# Substitutions in a minibinder against the bacterial ribonuclease P protein component

The target was the protein component of bacterial ribonuclease P.

Target sequence: MFTKSSRFSFKRALPKNVFHSPSFNLRYEKNEATLKVAVVVSKKVDKRATVRNKVKRQLLEALRNKISNDENLNLVFYIKNNALNRNNLDLEKEIGEAINSLKS

Starting minibinder sequence: QPSPISDEKIKEIVGDVPISPEQLEKYKKIAEKAYKEIKERVKEEKDPEEKEFKIDFIIELTLEEVKEEPNAPPPDEMDVLEDMLEVVGDELMQ

This is the structural model for those sequences.
Amino acid sequence: MFTKSSRFSFKRALPKNVFHSPSFNLRYEKNEATLKVAVVVSKKVDKRATVRNKVKRQLLEALRNKISNDENLNLVFYIKNNALNRNNLDLEKEIGEAINSLKS
Amino acid sequence: QPSPISDEKIKEIVGDVPISPEQLEKYKKIAEKAYKEIKERVKEEKDPEEKEFKIDFIIELTLEEVKEEPNAPPPDEMDVLEDMLEVVGDELMQ
């Protein structure tokens, strides 16, 4: 039986490549595993954690339709103020453009 | 060792949430570890937007790691931890 210790290291390397989009900045890099996604919501979107978690869920749902879990990518989305002004269809389109850009 | 969050602020964050002293101490240590990690990561960051992102990034990863533990805190205790980490982030953003 093992417990986590103070020596346990998180893999918190920030991906080097950046794609800028109106609702988010997407940082990305190749990995040797499956798709790993982190979504970070700026406090400028809303100070309430419940609202930020809702926005995070909306982005993850939109992303699910645009990329395979088999991709060898680390993705970090940083969601900005204008994410609140997007409906789900606009967000999916914006994410699709970002994903297509990564593949080119 | 000095805590990045005062005892008065911790009392305010906890409010009426039923939380054992043992679990509260665990969350204080998680917040202290995050404070030290963020401080090191942003000590030479001069761009306020990049500083804010790095703070928010480490806080998010800390929360995700805790949620993935076998004995993940219940939702009300996770809210306490998240509020403690928000205080950490605000202190370091100043």

All structures and binding effects here are model predictions, so experiments might show something different.

## Design 1: L61D

The starting binder served as the first parent sequence. Its L61, on helix 3, rested against target R12. With L61D, the binder was predicted to be on par with the parent sequence, and leucine was kept. D61 formed a salt bridge with target R7 and touched target F10, which binder R41 and I58 also reached, while binder F57 left target V76. These gains and losses may have cancelled.

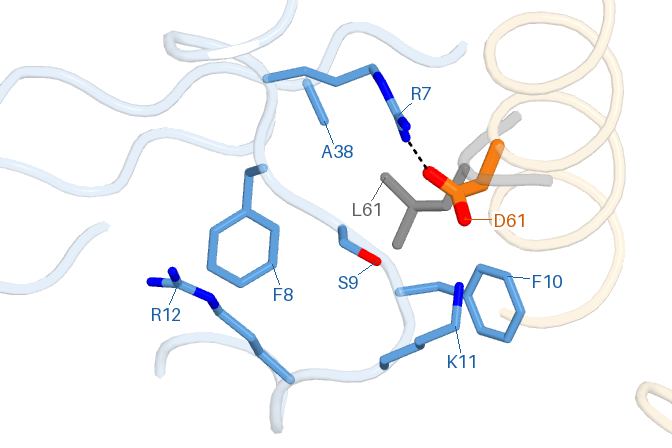
L61D, with the old side chain in gray, the new one in orange, and target residues including R7, F10 and R12 in blue. These views use one predicted model apiece and draw its polar contacts as dashes; the description keeps to bonds found in a majority of the models.

## Design 2: E82D

Binder E82, on helix 4, formed a salt bridge with target R52. Predicted affinity after E82D stood about level with that of the parent sequence, which remained unchanged. The shorter aspartate only grazed R52, suggesting that this bridge had contributed little.

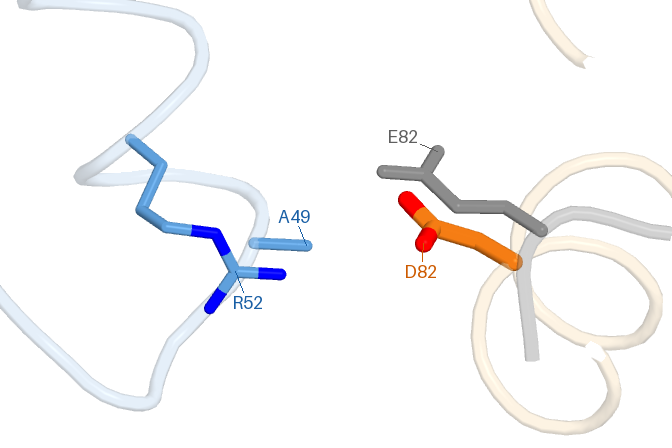
E82D beside target A49 and R52.

## Design 3: E86I

One turn along helix 4, binder E86 lay against target K43. The binder bearing E86I was predicted to stick to the target less well than the parent sequence and was set aside. No reliable bound arrangement emerged, but removing a negative charge beside a lysine plausibly cost some electrostatic attraction.

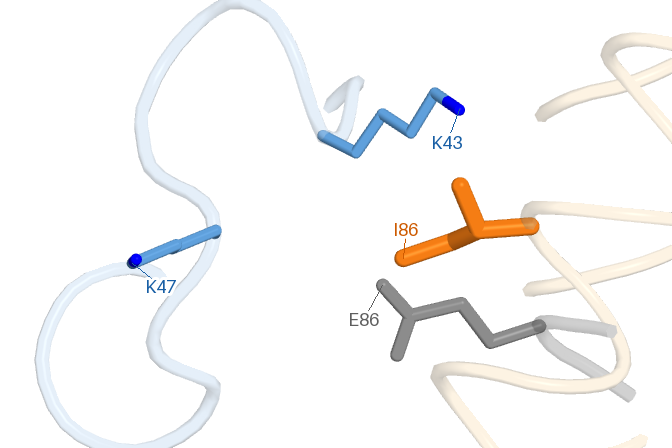
E86I with target K43 and K47.

## Design 4: E60Y

Binder E60, on helix 3, touched target V40 and paired with the charge of target K56. E60Y gave a better predicted binder than the parent sequence and was carried forward. The tyrosine lay across target A38, V39 and V40, while the K56 bridge and the contact between binder E86 and target K43 disappeared. Covering this nonpolar stretch of strand with an aromatic ring probably outweighed those losses.

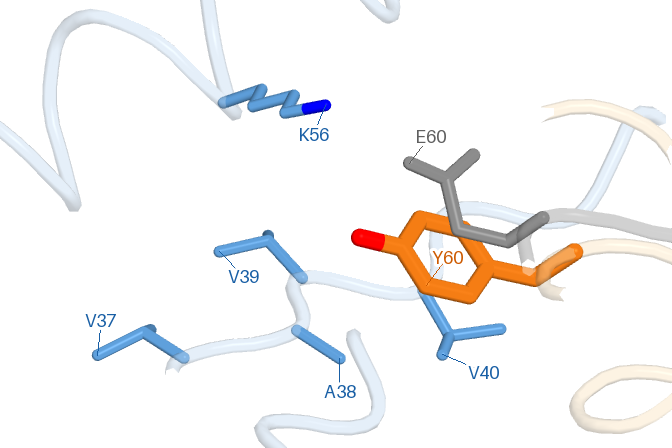
E60Y with target V37, A38, V39, V40 and K56.

## Design 5: D56Y

Binder D56, on helix 3, leaned on target Y78 and hydrogen-bonded to it. Computed affinity after D56Y stood far below that of the parent sequence, now carrying E60Y, so the substitution was dropped. The variant could not be placed on the target with confidence. A second large ring may have been too bulky for the space beside Y78.

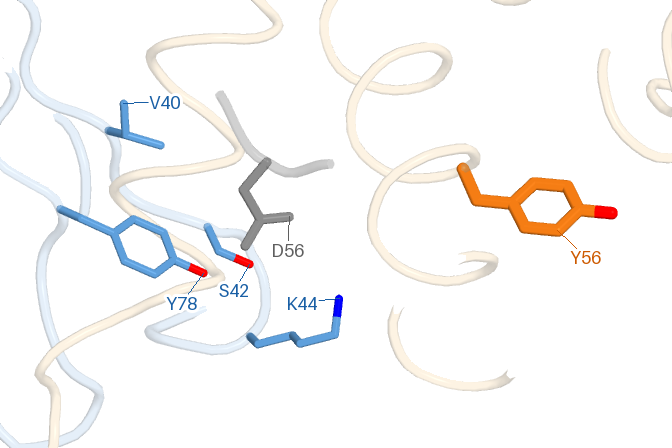
D56Y laid onto the parent's pose, with target V40, S42, K44 and Y78.

## Design 6: E52Y

Binder E52, early in helix 3, only brushed target K44 and Y78. The binder bearing E52Y was predicted to hold the target far more weakly than the parent sequence and was discarded. Its placement was uncertain, and the faint original contacts did not explain so large a drop. Lost charge near K44 or added bulk could have contributed.

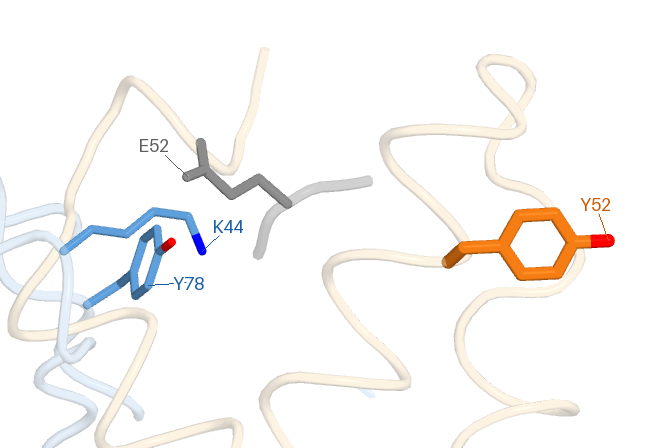
E52Y overlaid on the parent's pose, near target K44 and Y78.

## Design 7: E50N

Binder E50, also on helix 3, made a salt bridge with target R27. E50N yielded a far poorer predicted binder than the parent sequence, so glutamate stayed. No dependable complex was obtained. Asparagine is shorter and neutral, so the result suggested that this charge pair helped to anchor the helix.

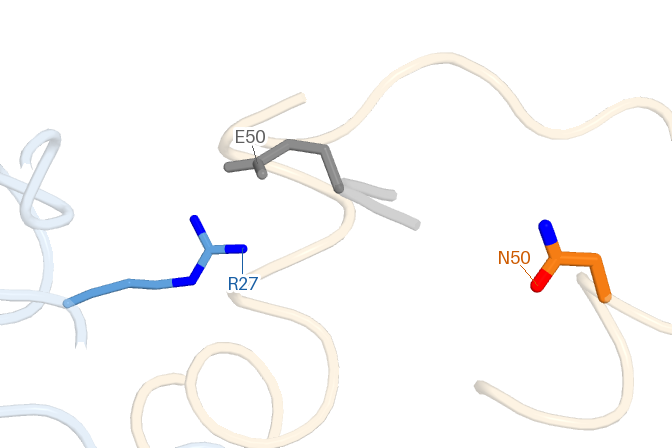
E50N superimposed on the parent's pose, beside target R27.

## Design 8: D56L

D56L replaced the binder aspartate that touched and hydrogen-bonded to target Y78. Predicted affinity afterward stood above that of the parent sequence, and E60Y+D56L became the new parent. L56 nestled against target S42 and Y78. Binder F53 gained a backbone hydrogen bond to Y78 and traded its contacts with target R27 and V76 for one with N25. Leucine probably supplied nonpolar surface without tyrosine's bulk, while Y78 still had a polar partner.

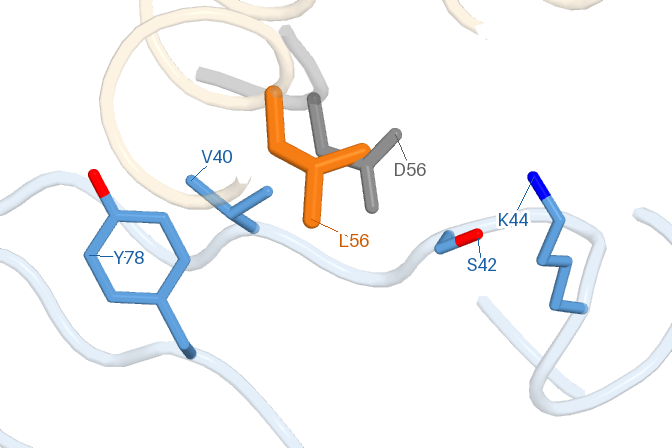
D56L among target V40, S42, K44 and Y78.

## Design 9: L61F

In this parent, binder L61 made only glancing contact with target R7 and K11. The binder bearing L61F was expected to stick far worse than the parent sequence and was not retained. Its binding mode was unresolved. Since the smaller aspartate had been tolerated earlier, a large, rigid ring may have been hard to accommodate.

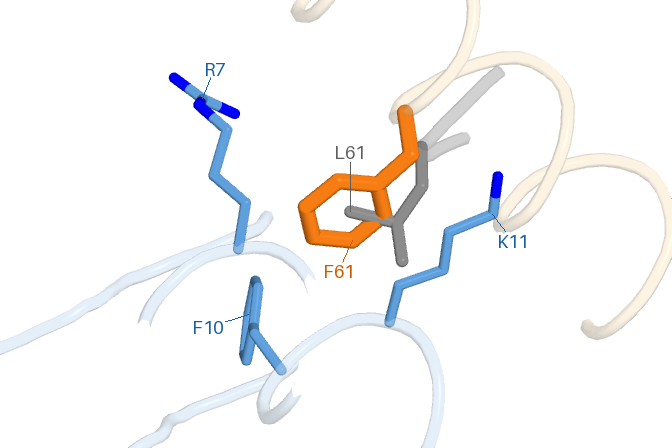
L61F near target R7, F10 and K11.

## Design 10: E65D

Binder E65, on helix 3, sat against target F8. With E65D, the design was modelled as a poorer binder than the parent sequence, and glutamate was kept. D65 formed a salt bridge with target R12 in place of the F8 contact. Shortening the side chain may have sacrificed packing or helix stability that the new bridge could not repay.

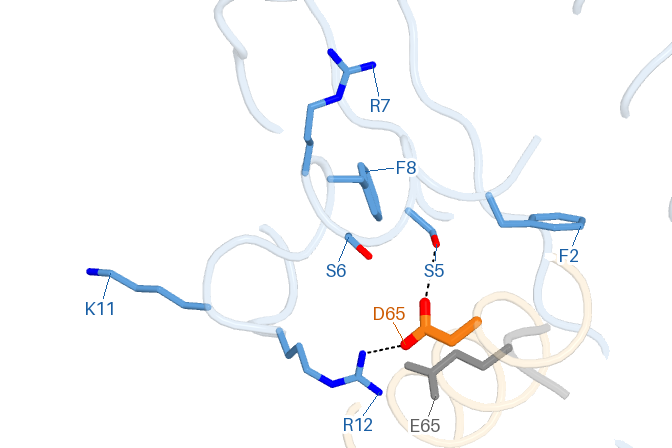
E65D with target residues including F8, K11 and R12.

## Design 11: R41D

Binder R41, on helix 2, lay alongside target R12, and R41D reversed its charge. Computed affinity fell far below that of the parent sequence, so arginine remained. There was no trustworthy bound structure to inspect. Arginines can stack despite their like charges, and a short aspartate may have lost that contact or disturbed the already acidic binder.

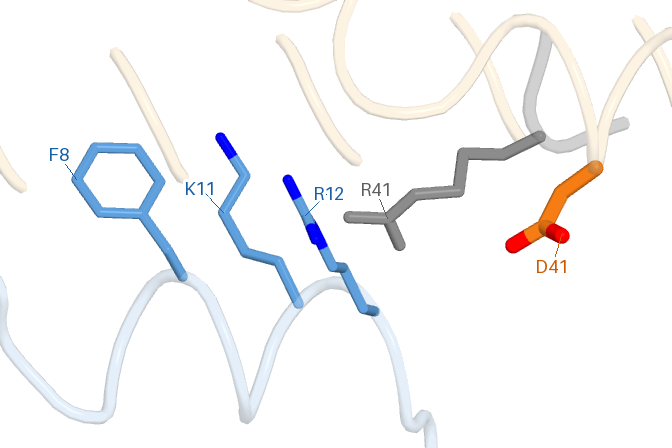
R41D laid onto the parent's pose, with target F8, K11 and R12.

## Design 12: L56V

Binder L56 contacted target S42 and Y78. The binder bearing L56V was predicted to grip the target far less well than the parent sequence, which kept its leucine. The variant found no well-defined position on the target. Valine is shorter, branches next to the backbone and suits helices less well, so shape probably mattered here as well as hydrophobicity.

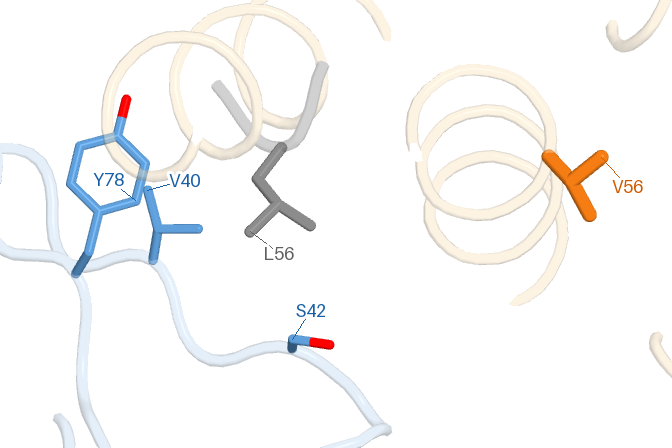
L56V overlaid on the parent's pose, with target V40, S42 and Y78.

## Design 13: E65M

E65M exchanged the binder glutamate touching target F8 for an uncharged side chain of similar length. The result was predicted to be on par with the parent sequence and was not adopted. M65 had no lasting target contact, but binder L61 now reached F8. That contact, or methionine's similar preference for helices, may have offset the loss.

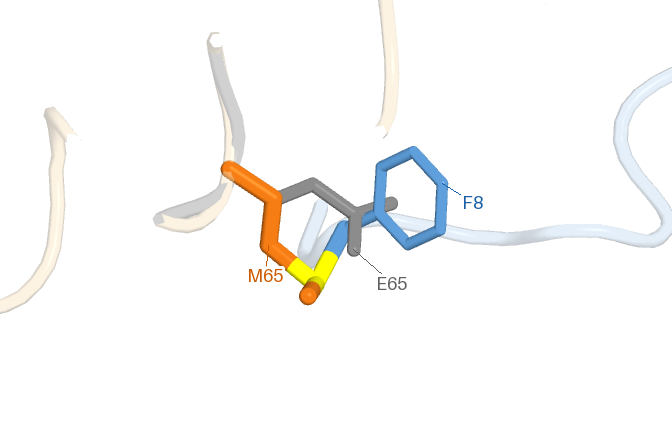
E65M near target F8, with the old binder laid onto the new pose.

## Design 14: I58L

Binder I58, on helix 3, had no persistent contact with the target. Modelled affinity after I58L stood above that of the parent sequence, making E60Y+D56L+I58L the parent. L58 touched target R12, and the binder shifted on the target. Binder E49 met target Y78 and binder E52 hydrogen-bonded to target S42. Meanwhile, binder L56 left Y78, and binder F53 lost both its backbone bond to Y78 and its contact with target N25. The benefit may have come from this reseating as much as from the leucine's own contact.

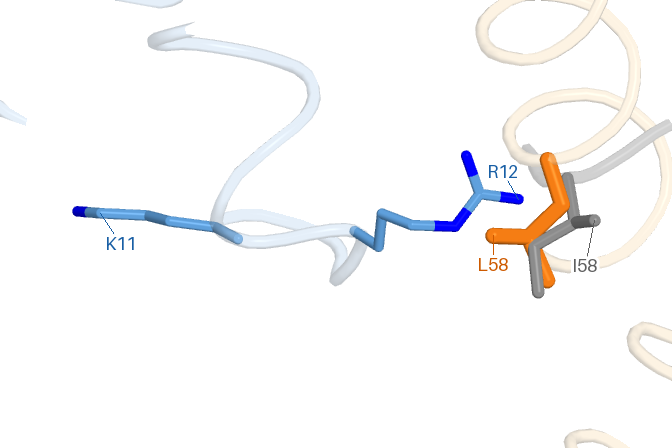
I58L beside target K11 and R12.

## Design 15: F57R

Binder F57, in the middle of helix 3, was surrounded by target F8, A13, L14, A38 and V76. The binder bearing F57R was predicted to stick far worse than the parent sequence and was rejected. No convincing complex emerged. Burying a charge among these nonpolar residues would be costly, and removing the ring probably took away a central anchor.

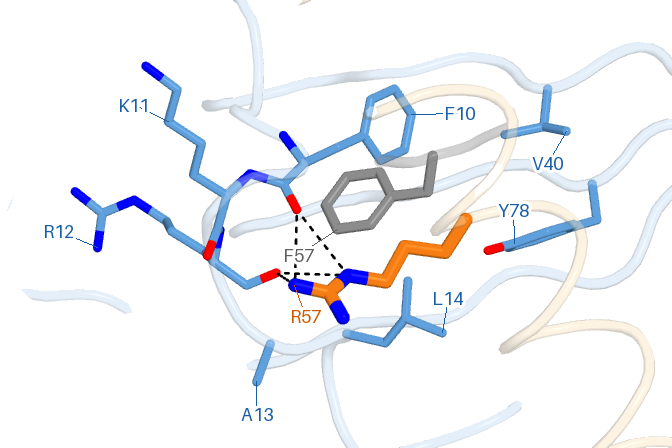
F57R with target residues including A13, L14, V40 and Y78.

## Design 16: L61Q

Binder L61 now rested on target R12 again. L61Q produced a far poorer predicted binder than the parent sequence, so leucine stayed. Q61 hydrogen-bonded to the R12 backbone, while binder R41 lost its own bond there. Binder E52 also lost its bond to the target K43 backbone, and binder F53 left target L14. New contacts from binder Y60 to target V40 and binder E68 to target R7 apparently did not compensate. Because aspartate had been tolerated in the starting binder, disruption of neighboring contacts seemed a likelier cause than polarity alone.

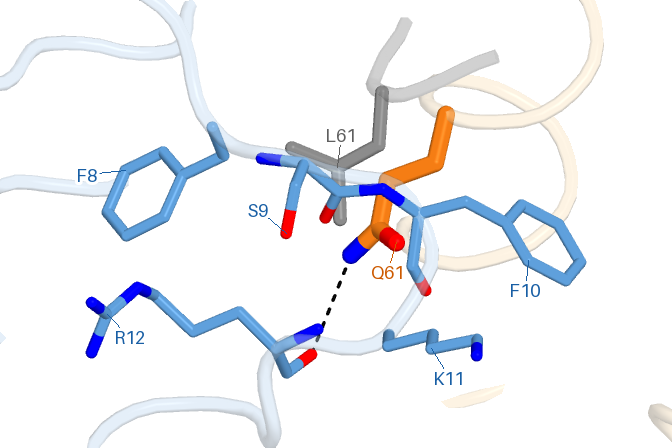
L61Q alongside target F8, S9, F10, K11 and R12.

## Design 17: E65S

In this parent, binder E65 formed a salt bridge with target R12. Predicted affinity after E65S stood below that of the parent sequence, and the substitution was dropped. S65 made no stable target contact, and binder R41 lost its hydrogen bond to the R12 backbone. With aspartate also unfavorable and methionine tolerated, length or helix preference appeared to matter more than charge.

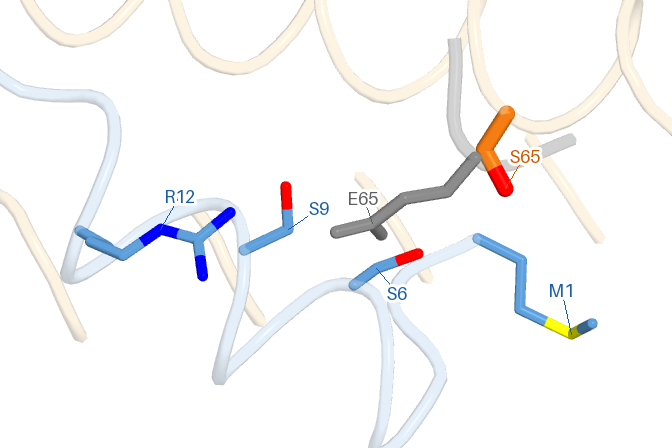
E65S with target M1, S6, S9 and R12.

## Design 18: E52N

Binder E52 now touched and hydrogen-bonded to target S42 and Y78, and also bonded to the target K43 backbone. The binder bearing E52N was expected to hold the target less well than the parent sequence and was not kept. N52 had no consistent target partner, binder E49 left Y78, and binder F53 left target L14 and R27. Contacts appeared from binder E37 to target F10, binder K54 to L14, and the F53 backbone to Y78. Asparagine probably lacked the reach and charge to maintain glutamate's polar network.

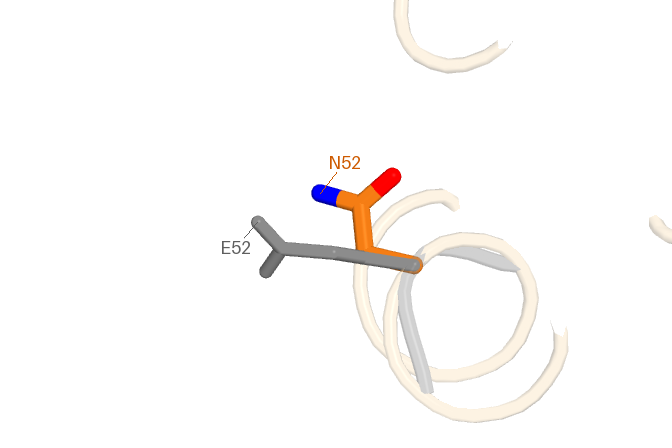
E52N, with the old binder laid onto the new pose and no target residue close enough to be drawn.

## The resulting binder

The best design overall was design 14, E60Y+D56L+I58L, which was predicted to bind far better than the starting sequence and had a confidently modelled interface.

Final sequence: QPSPISDEKIKEIVGDVPISPEQLEKYKKIAEKAYKEIKERVKEEKDPEEKEFKILFLIYLTLEEVKEEPNAPPPDEMDVLEDMLEVVGDELMQ

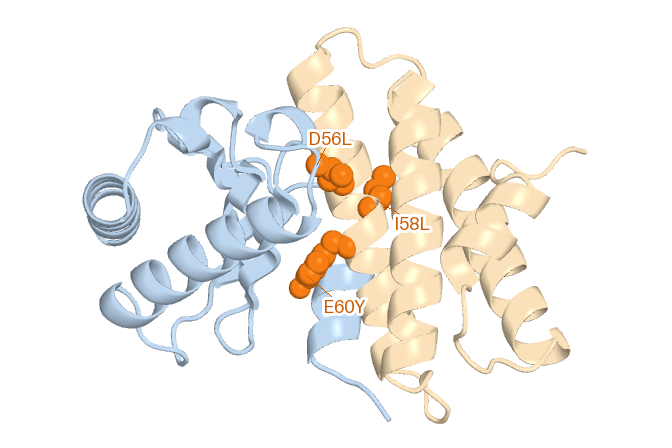
The whole final complex, with the target in pale blue, the binder in pale orange and the side chains changed by E60Y+D56L+I58L as orange spheres.

## What this target wanted from a binder

The predictions favored a nonpolar face on binder helix 3, laid across the target's strands and neighboring loop. Binder F53 and F57 formed its aromatic center, sharing target L14 and V76. Tyrosine suited binder position 60, where it finally touched target A38 and hydrogen-bonded to the target V37 backbone. Leucine suited binder position 56, against target V40, and positions 58 and 61, against target R12.

Around that center, the predictions favored long side chains: binder E50 paired with target R27, binder E52 bonded to target S42, K43 and Y78, and binder E86 paired with target K43 and R52. Beside target R12, they favored arginine at binder position 41 and glutamate at 65, where methionine had also been tolerated.

The predictions argued against a charge at binder position 57, aromatic rings at 52, 56 or 61, valine at 56, glutamine at 61 and isoleucine at 86. They also disfavored the shorter side chains tried at 41, 50, 52 and 65. A new salt bridge or hydrogen bond was not enough by itself: all three predicted gains came from fitting leucine or tyrosine into helix 3.